# Nanobody design against an ASCH domain-containing protein

Target, an ASCH domain-containing protein: MKALTVKQPWALAIILDGKDVENRSRPTKYRGQLYIHAGKGWAPEGSDTVFQLTGVHYSTGSLAHGMVIGTVDLIDCHHASECADWAETGSACSEWALADQWHWILTNPRALACPFPEKGKLGLWNLAEVP

Starting nanobody, numbered sequentially along the chain: QVQLVESGGGLVQAEGSLRLSCLVSGDSFDLFAVGWYRQAPGKQREFVARIISFAPDVYADSVRGRFTISKDNSKKTLYLQMGSLQPEDTAVYYCRLTEEGTYWGQGTQVTVSS

A model of the two together, with the target as the first chain:
Amino acid sequence: MKALTVKQPWALAIILDGKDVENRSRPTKYRGQLYIHAGKGWAPEGSDTVFQLTGVHYSTGSLAHGMVIGTVDLIDCHHASECADWAETGSACSEWALADQWHWILTNPRALACPFPEKGKLGLWNLAEVP
Amino acid sequence: QVQLVESGGGLVQAEGSLRLSCLVSGDSFDLFAVGWYRQAPGKQREFVARIISFAPDVYADSVRGRFTISKDNSKKTLYLQMGSLQPEDTAVYYCRLTEEGTYWGQGTQVTVSS
């Protein structure tokens, strides 16, 4: 089973707030189910960005850390340079997409009924077992 | 198949109170990632309140202190207690569940008269 470690509040935004693009410095060929692991870090601009896009305010440090919290389907991956024409539209494939990043396209978010602790790893990693 | 049915909406005078309910039917599970949204005429749907099992309850700034979200897992029901209602709270209120998919109710109309 494949997993991805994501800083809060991005991890929760993916599961609950419609964040359908994860921005990464590297691509992946993997497609399919992806477990979202909430890492121990907090993205510095995360609270403000989520609030601007969704109206949901997460206080820094208020969310689960070191836990698998949900799943998505990873359905596409492309570089921002292959995205929509930024000059014509002012936006890429999503309001969540950033310039000069690989856009990992996520759909079908599902929250786990029983989130469980797990150590995070860099990049795409293998989750050995789900309790 | 999961279905969400909102009830408890209606017409209420300003400063009044109302309690909304959302009954979840379908596969058995606890209400661990559930919330309320609303859509006023001519506006986009906006967040109101949310319960998540691994974090504190979250409220939009516009309703904090006036609305209270709660749940009863034994009845598979989500509640929104709305107090100190104002005309700007007039909207269709939707419940939402994120579990084995994202599910929305059909909505219940709340109208607050001045």

All structures and changes in binding described here are computed, not measured.

Round 1. F32L, in CDR1, is predicted to be tolerated, with binding about unchanged. Phenylalanine lies against target loop residues A111, L112 and A113, while leucine touches A111 and P115. Either hydrophobic side chain seems adequate in this pose, and the starting design remains the running best.

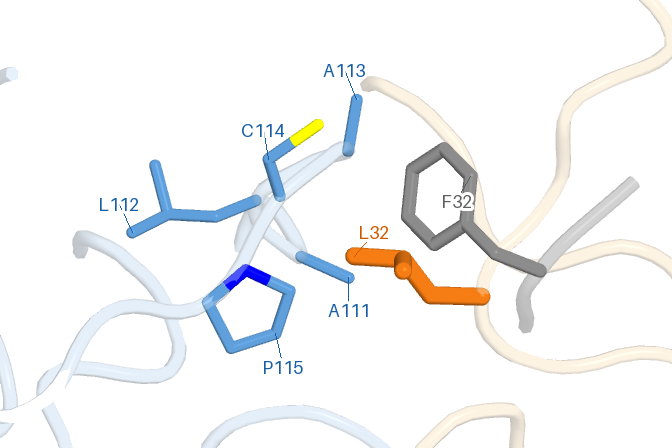
F32L beside target A111, L112, A113 and P115, with the old side chain gray, the new one orange and target residues blue. Here and below, any dashes link polar atoms that lie close in one sampled model; the description keeps to bonds found in a majority of the models.

Round 2. V34I, also in CDR1, is predicted to bind far better and becomes the running best. Neither side chain makes steady contact with the target, so the extra methyl probably acts indirectly, perhaps by adjusting the nanobody's internal packing. Binder P56 now meets target S62, and binder E100 forms a backbone-to-backbone hydrogen bond with target A111.

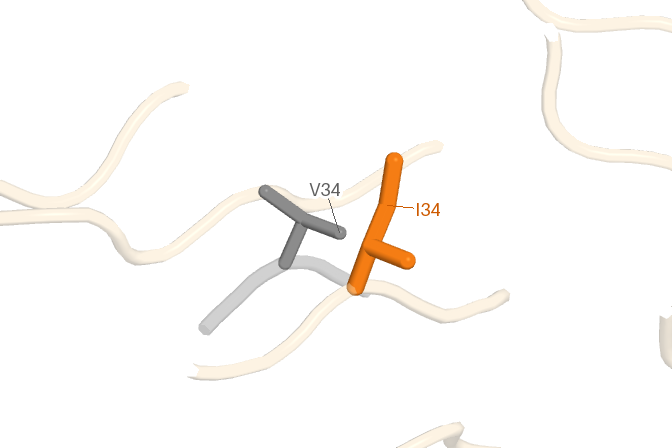
V34I, with no target residue close enough to be drawn.

Round 3. R50V in CDR2 with E99G in CDR3 is predicted to be very damaging. R50 rests on target L16, forms a salt bridge with D17 and hydrogen-bonds to Y58, whereas binder E99 only grazes target A111. The variant cannot be placed reliably. Losing arginine's polar interactions is the likelier cause, though the mutations are not separated.

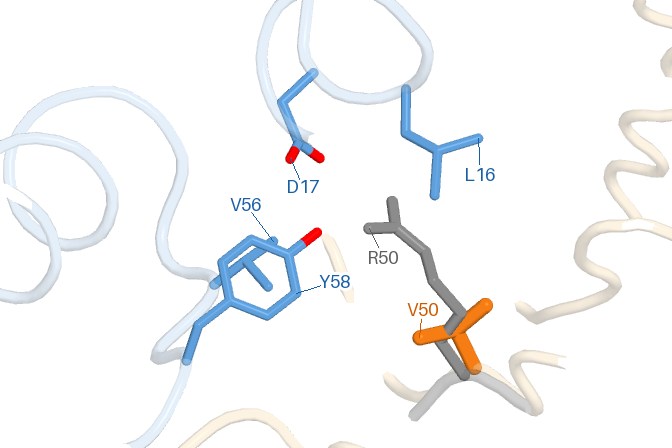
R50V near target L16, D17, V56 and Y58.

Round 4. With R96M in CDR3, the nanobody is predicted to bind worse. Arginine hydrogen-bonds to the backbone of target L16. Methionine cannot donate that bond and finds no lasting contact in its place, which may explain the decline.

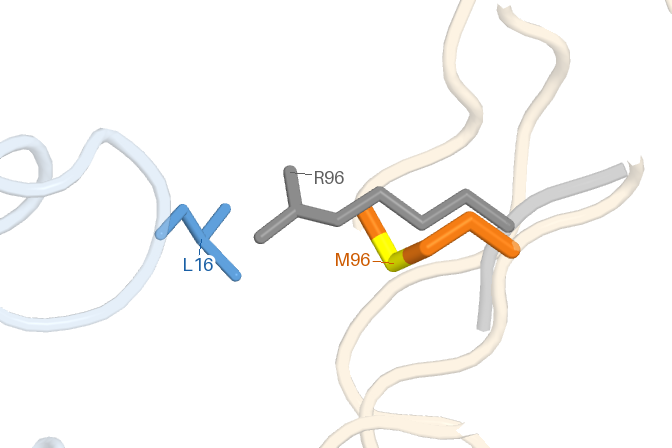
R96M near target L16.

Round 5. F32Y with F54Y in CDR2 is predicted to bind far worse. In the running best, F32 sits among target L12, I15, L16, I69, A111 and P115. Y32 instead lies along A111 to A113, hydrogen-bonding to their backbone, while position 54 trades target A64 for I69. Binder A33 loses target L16, and the contacts gained in round 2 disappear. Hydroxyls may suit this nonpolar patch poorly, but neither mutation can be blamed alone.

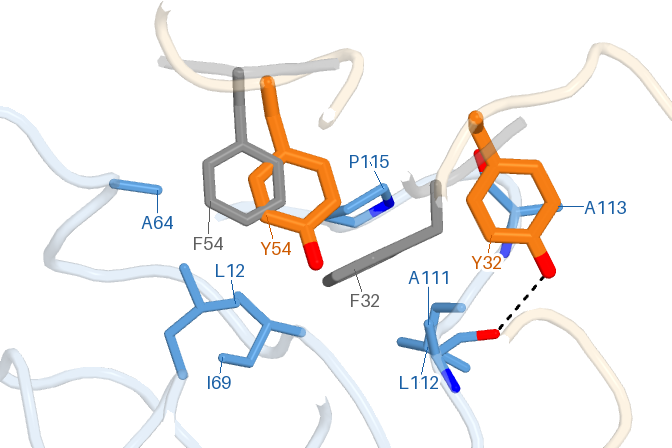
F32Y and F54Y among target L12, A64, I69, A111, A113 and P115.

Round 6. R96Y is predicted to be damaging. Like methionine, tyrosine gives up the hydrogen bond to the target L16 backbone and makes no steady contact. Its hydroxyl apparently cannot stand in for arginine's long, flexible donor.

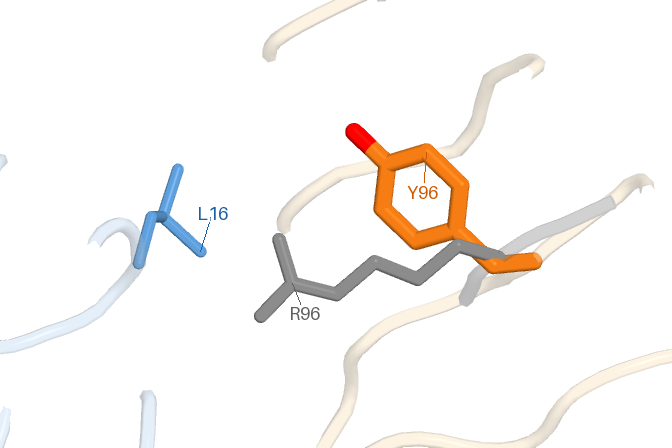
R96Y near target L16.

Round 7. Combining F32K with I52A in CDR2 gives far worse predicted binding. Lysine keeps none of F32's partners and touches only target A113. Position 52 goes from brushing target L12 and Y58 to brushing L16. The pose shifts, bringing binder F54 onto target L16, I69 and A111 while binder A33 and P56 lose their contacts. A charge in the hydrophobic patch is a plausible cause, though the smaller alanine may contribute.

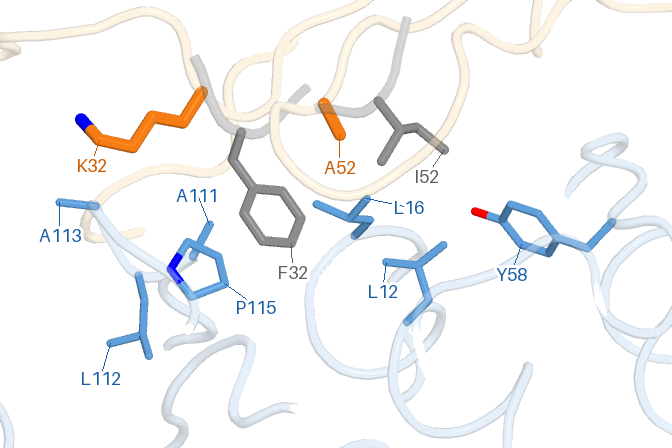
F32K and I52A near target L12, L16, Y58, A111 and A113.

Round 8. I52N with T98W in CDR3 is predicted to be severely damaging. Beforehand, I52 lightly touches target L12 and Y58, and T98 leans on L16. The variant has no dependable pose, so contacts cannot show whether the polar asparagine, the bulky tryptophan or their combination is responsible.

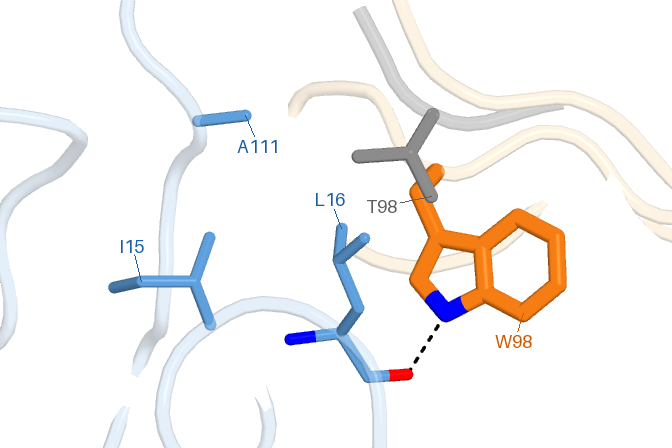
T98W near target I15, L16 and A111.

Round 9. The nanobody carrying V58I in CDR2 is predicted to bind far worse. Both side chains lie against target Y58, but elsewhere binder F32, F54 and P56 lose target I15, L12 and S62, respectively. A larger residue here may disturb how the rest of the surface seats.

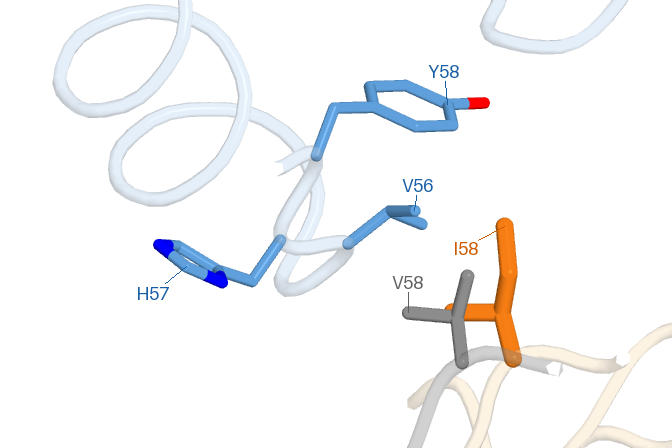
V58I beside target V56, H57 and Y58.

Round 10. E100G in CDR3 is predicted to be advantageous and joins V34I in the running best. The backbone hydrogen bond to target A111 persists, since it needs no side chain, and binder I52 now settles against target Y58. Glycine may let the loop adopt this geometry more easily.

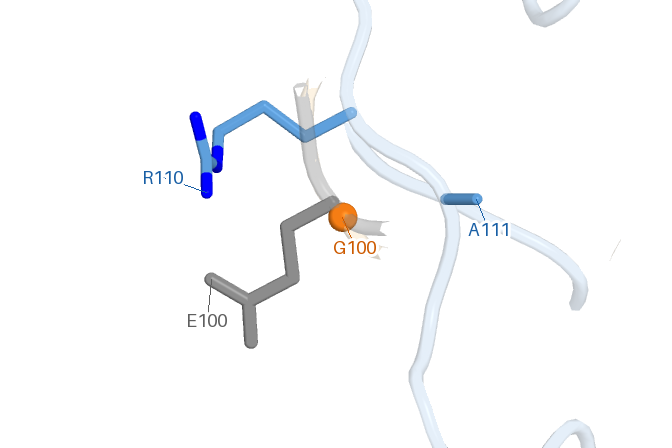
E100G beside target R110 and A111.

Round 11. S53K in CDR2 with T98W is predicted to bind better, and both mutations are carried forward. Serine has no steady partner, whereas lysine reaches the backbone of target A113 with a hydrogen bond. Tryptophan keeps threonine's contact with target L16, and binder I52 moves from target Y58 onto L16. Binder F32 loses target I15, and R96 loses its hydrogen bond, so that bond is dispensable here. Neither mutation earns the credit alone, but tryptophan can evidently fit, which casts suspicion on I52N in round 8.

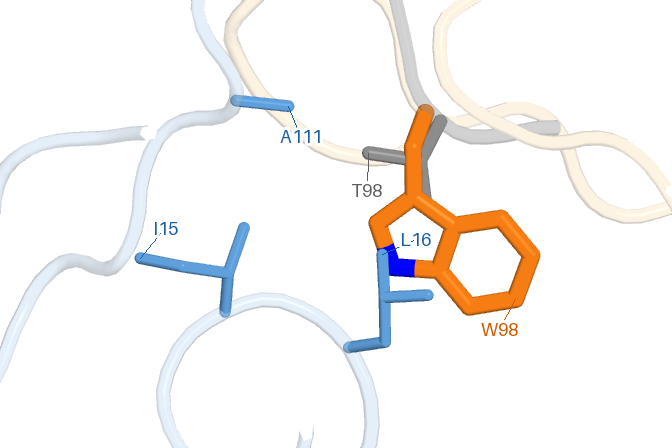
T98W beside target I15, L16 and A111.

Round 12. V58Y is predicted to be damaging. The binder's new tyrosine keeps target Y58, reaches L63 and hydrogen-bonds to S62, while binder I52 regains target Y58. These added contacts do not explain the decline, although it fits the preference for a small side chain suggested by V58I.

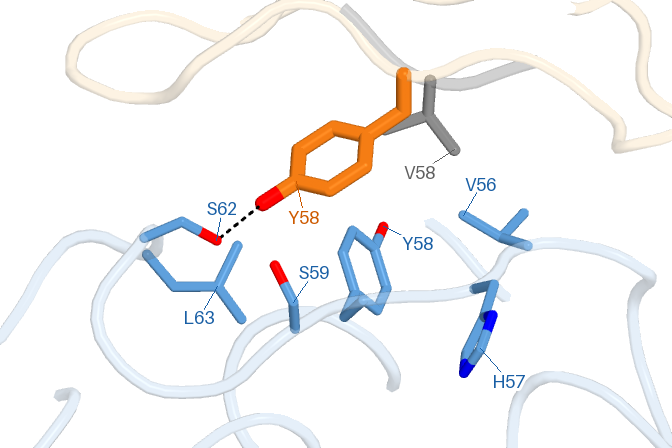
Binder V58Y near target Y58, S62 and L63.

Round 13. Far worse binding is predicted for F32M with W98L. Methionine retains target I69, A111 and P115 but loses L12 and L16, while leucine still touches L16. Replacing both aromatic rings probably leaves the target's hydrophobic helix face less well covered, with each mutation's share unknown.

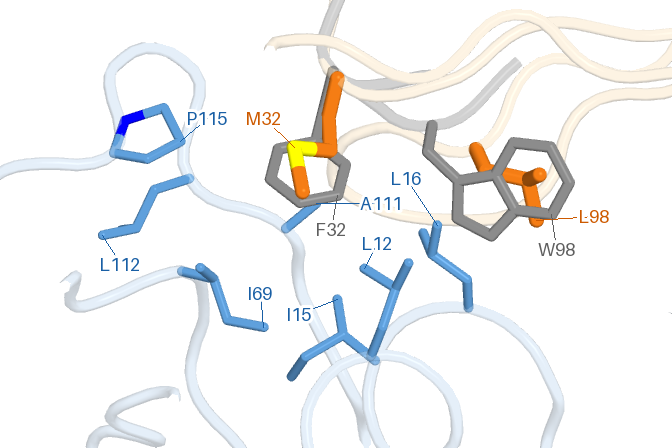
F32M and W98L among target L12, L16, I69, A111 and P115.

Round 14. A33I in CDR1 is predicted to be highly damaging. Isoleucine touches target L16 just as alanine does, but neighboring binder F32 loses target L12, L16 and A111. The branched side chain seems to crowd the phenylalanine out of its seat.

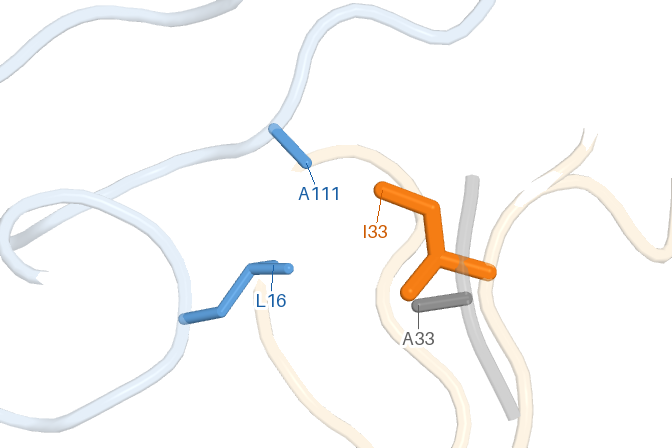
A33I beside target L16 and A111.

Round 15. E99D leaves predicted binding about the same and is not carried forward. Both acids barely reach target A111, so shortening the side chain appears to matter little.

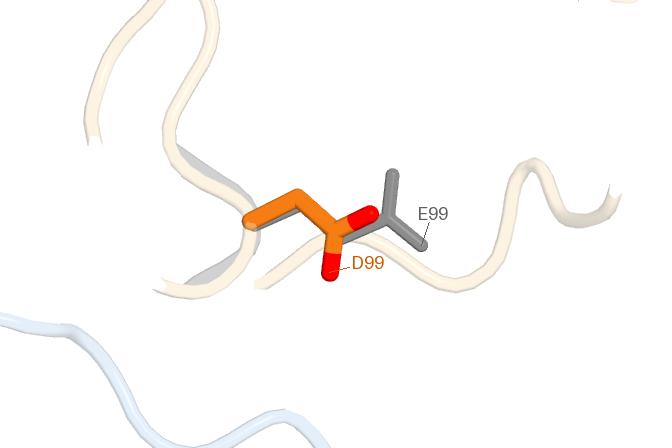
E99D, with no target residue close enough to be drawn.

Round 16. G101K in CDR3 is predicted to bind worse. Glycine only skims target P109 and R110. Lysine presses against R110, bringing positive charges together, and their repulsion probably outweighs the added contact.

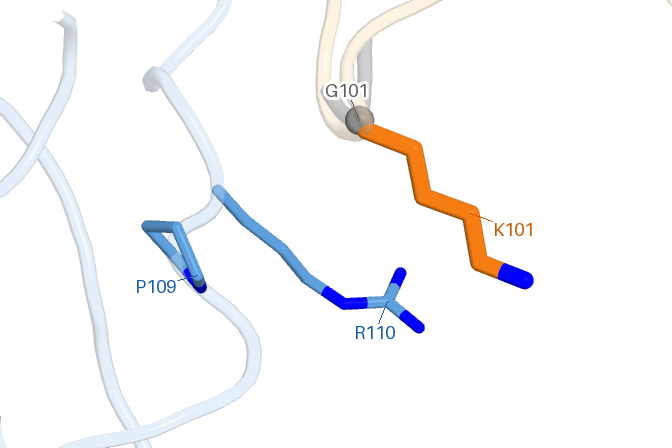
G101K beside target P109 and R110.

Round 17. R50P with I52M is predicted to bind far worse. R50 engages target L16, D17 and Y58, and I52 rests on L12 and L16, but the variant yields no trustworthy pose. Proline cannot form the salt bridge and may distort the backbone. The result echoes round 3, although R50 is again not changed alone.

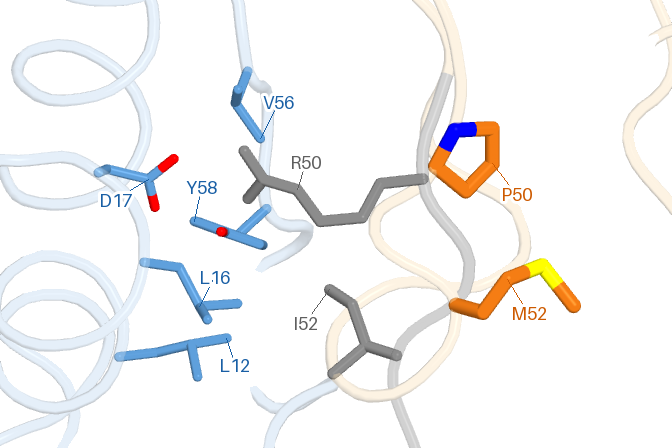
R50P and I52M, laid onto the earlier design's pose, near target L12, L16, D17, V56 and Y58.

The overall best is the round 11 design, carrying V34I, S53K, T98W and E100G. It is predicted to bind far better than the start, with a confidently modelled interface.

Its sequence: QVQLVESGGGLVQAEGSLRLSCLVSGDSFDLFAIGWYRQAPGKQREFVARIIKFAPDVYADSVRGRFTISKDNSKKTLYLQMGSLQPEDTAVYYCRLWEGGTYWGQGTQVTVSS

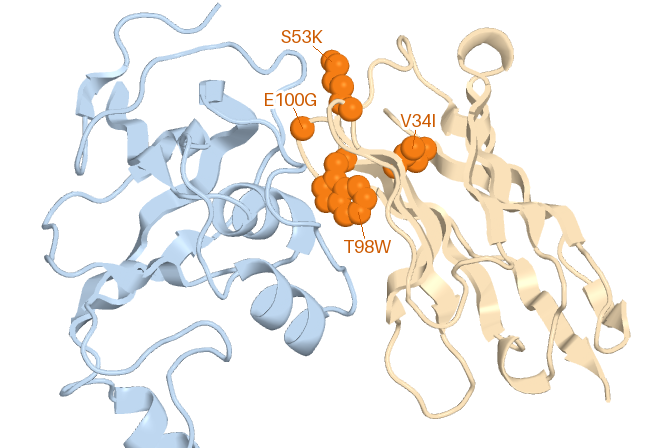
The whole final complex, with the target pale blue, the binder pale orange and side chains that differ from the start as orange spheres.

The predictions favor hydrophobic cover for target helix residues L12 and L16 and for nearby I69, A111 and P115. Binder F32 spans this patch, with A33, I52 and W98 around L16 and F54 on P115. Phenylalanine at 32, small alanine at 33 and compact valine at 58, against target Y58, are the safest choices. Isoleucine at 34 seems to help indirectly. Binder F47, P56 and D61 extend the surface to target V56, S62 and F51.

Among polar contacts, the models favor arginine at binder position 50 for target D17 and Y58, lysine at 53 for the A113 backbone, and glycine at 100 with its backbone bond to A111. Arginine at 96 fares better than either replacement, while position 99 accepts either acid. The predictions argue against added bulk at 33 or 58, against positive charge at 101 beside target R110 and, less certainly because those mutations come in pairs, against polar side chains at 32, 52 or 54.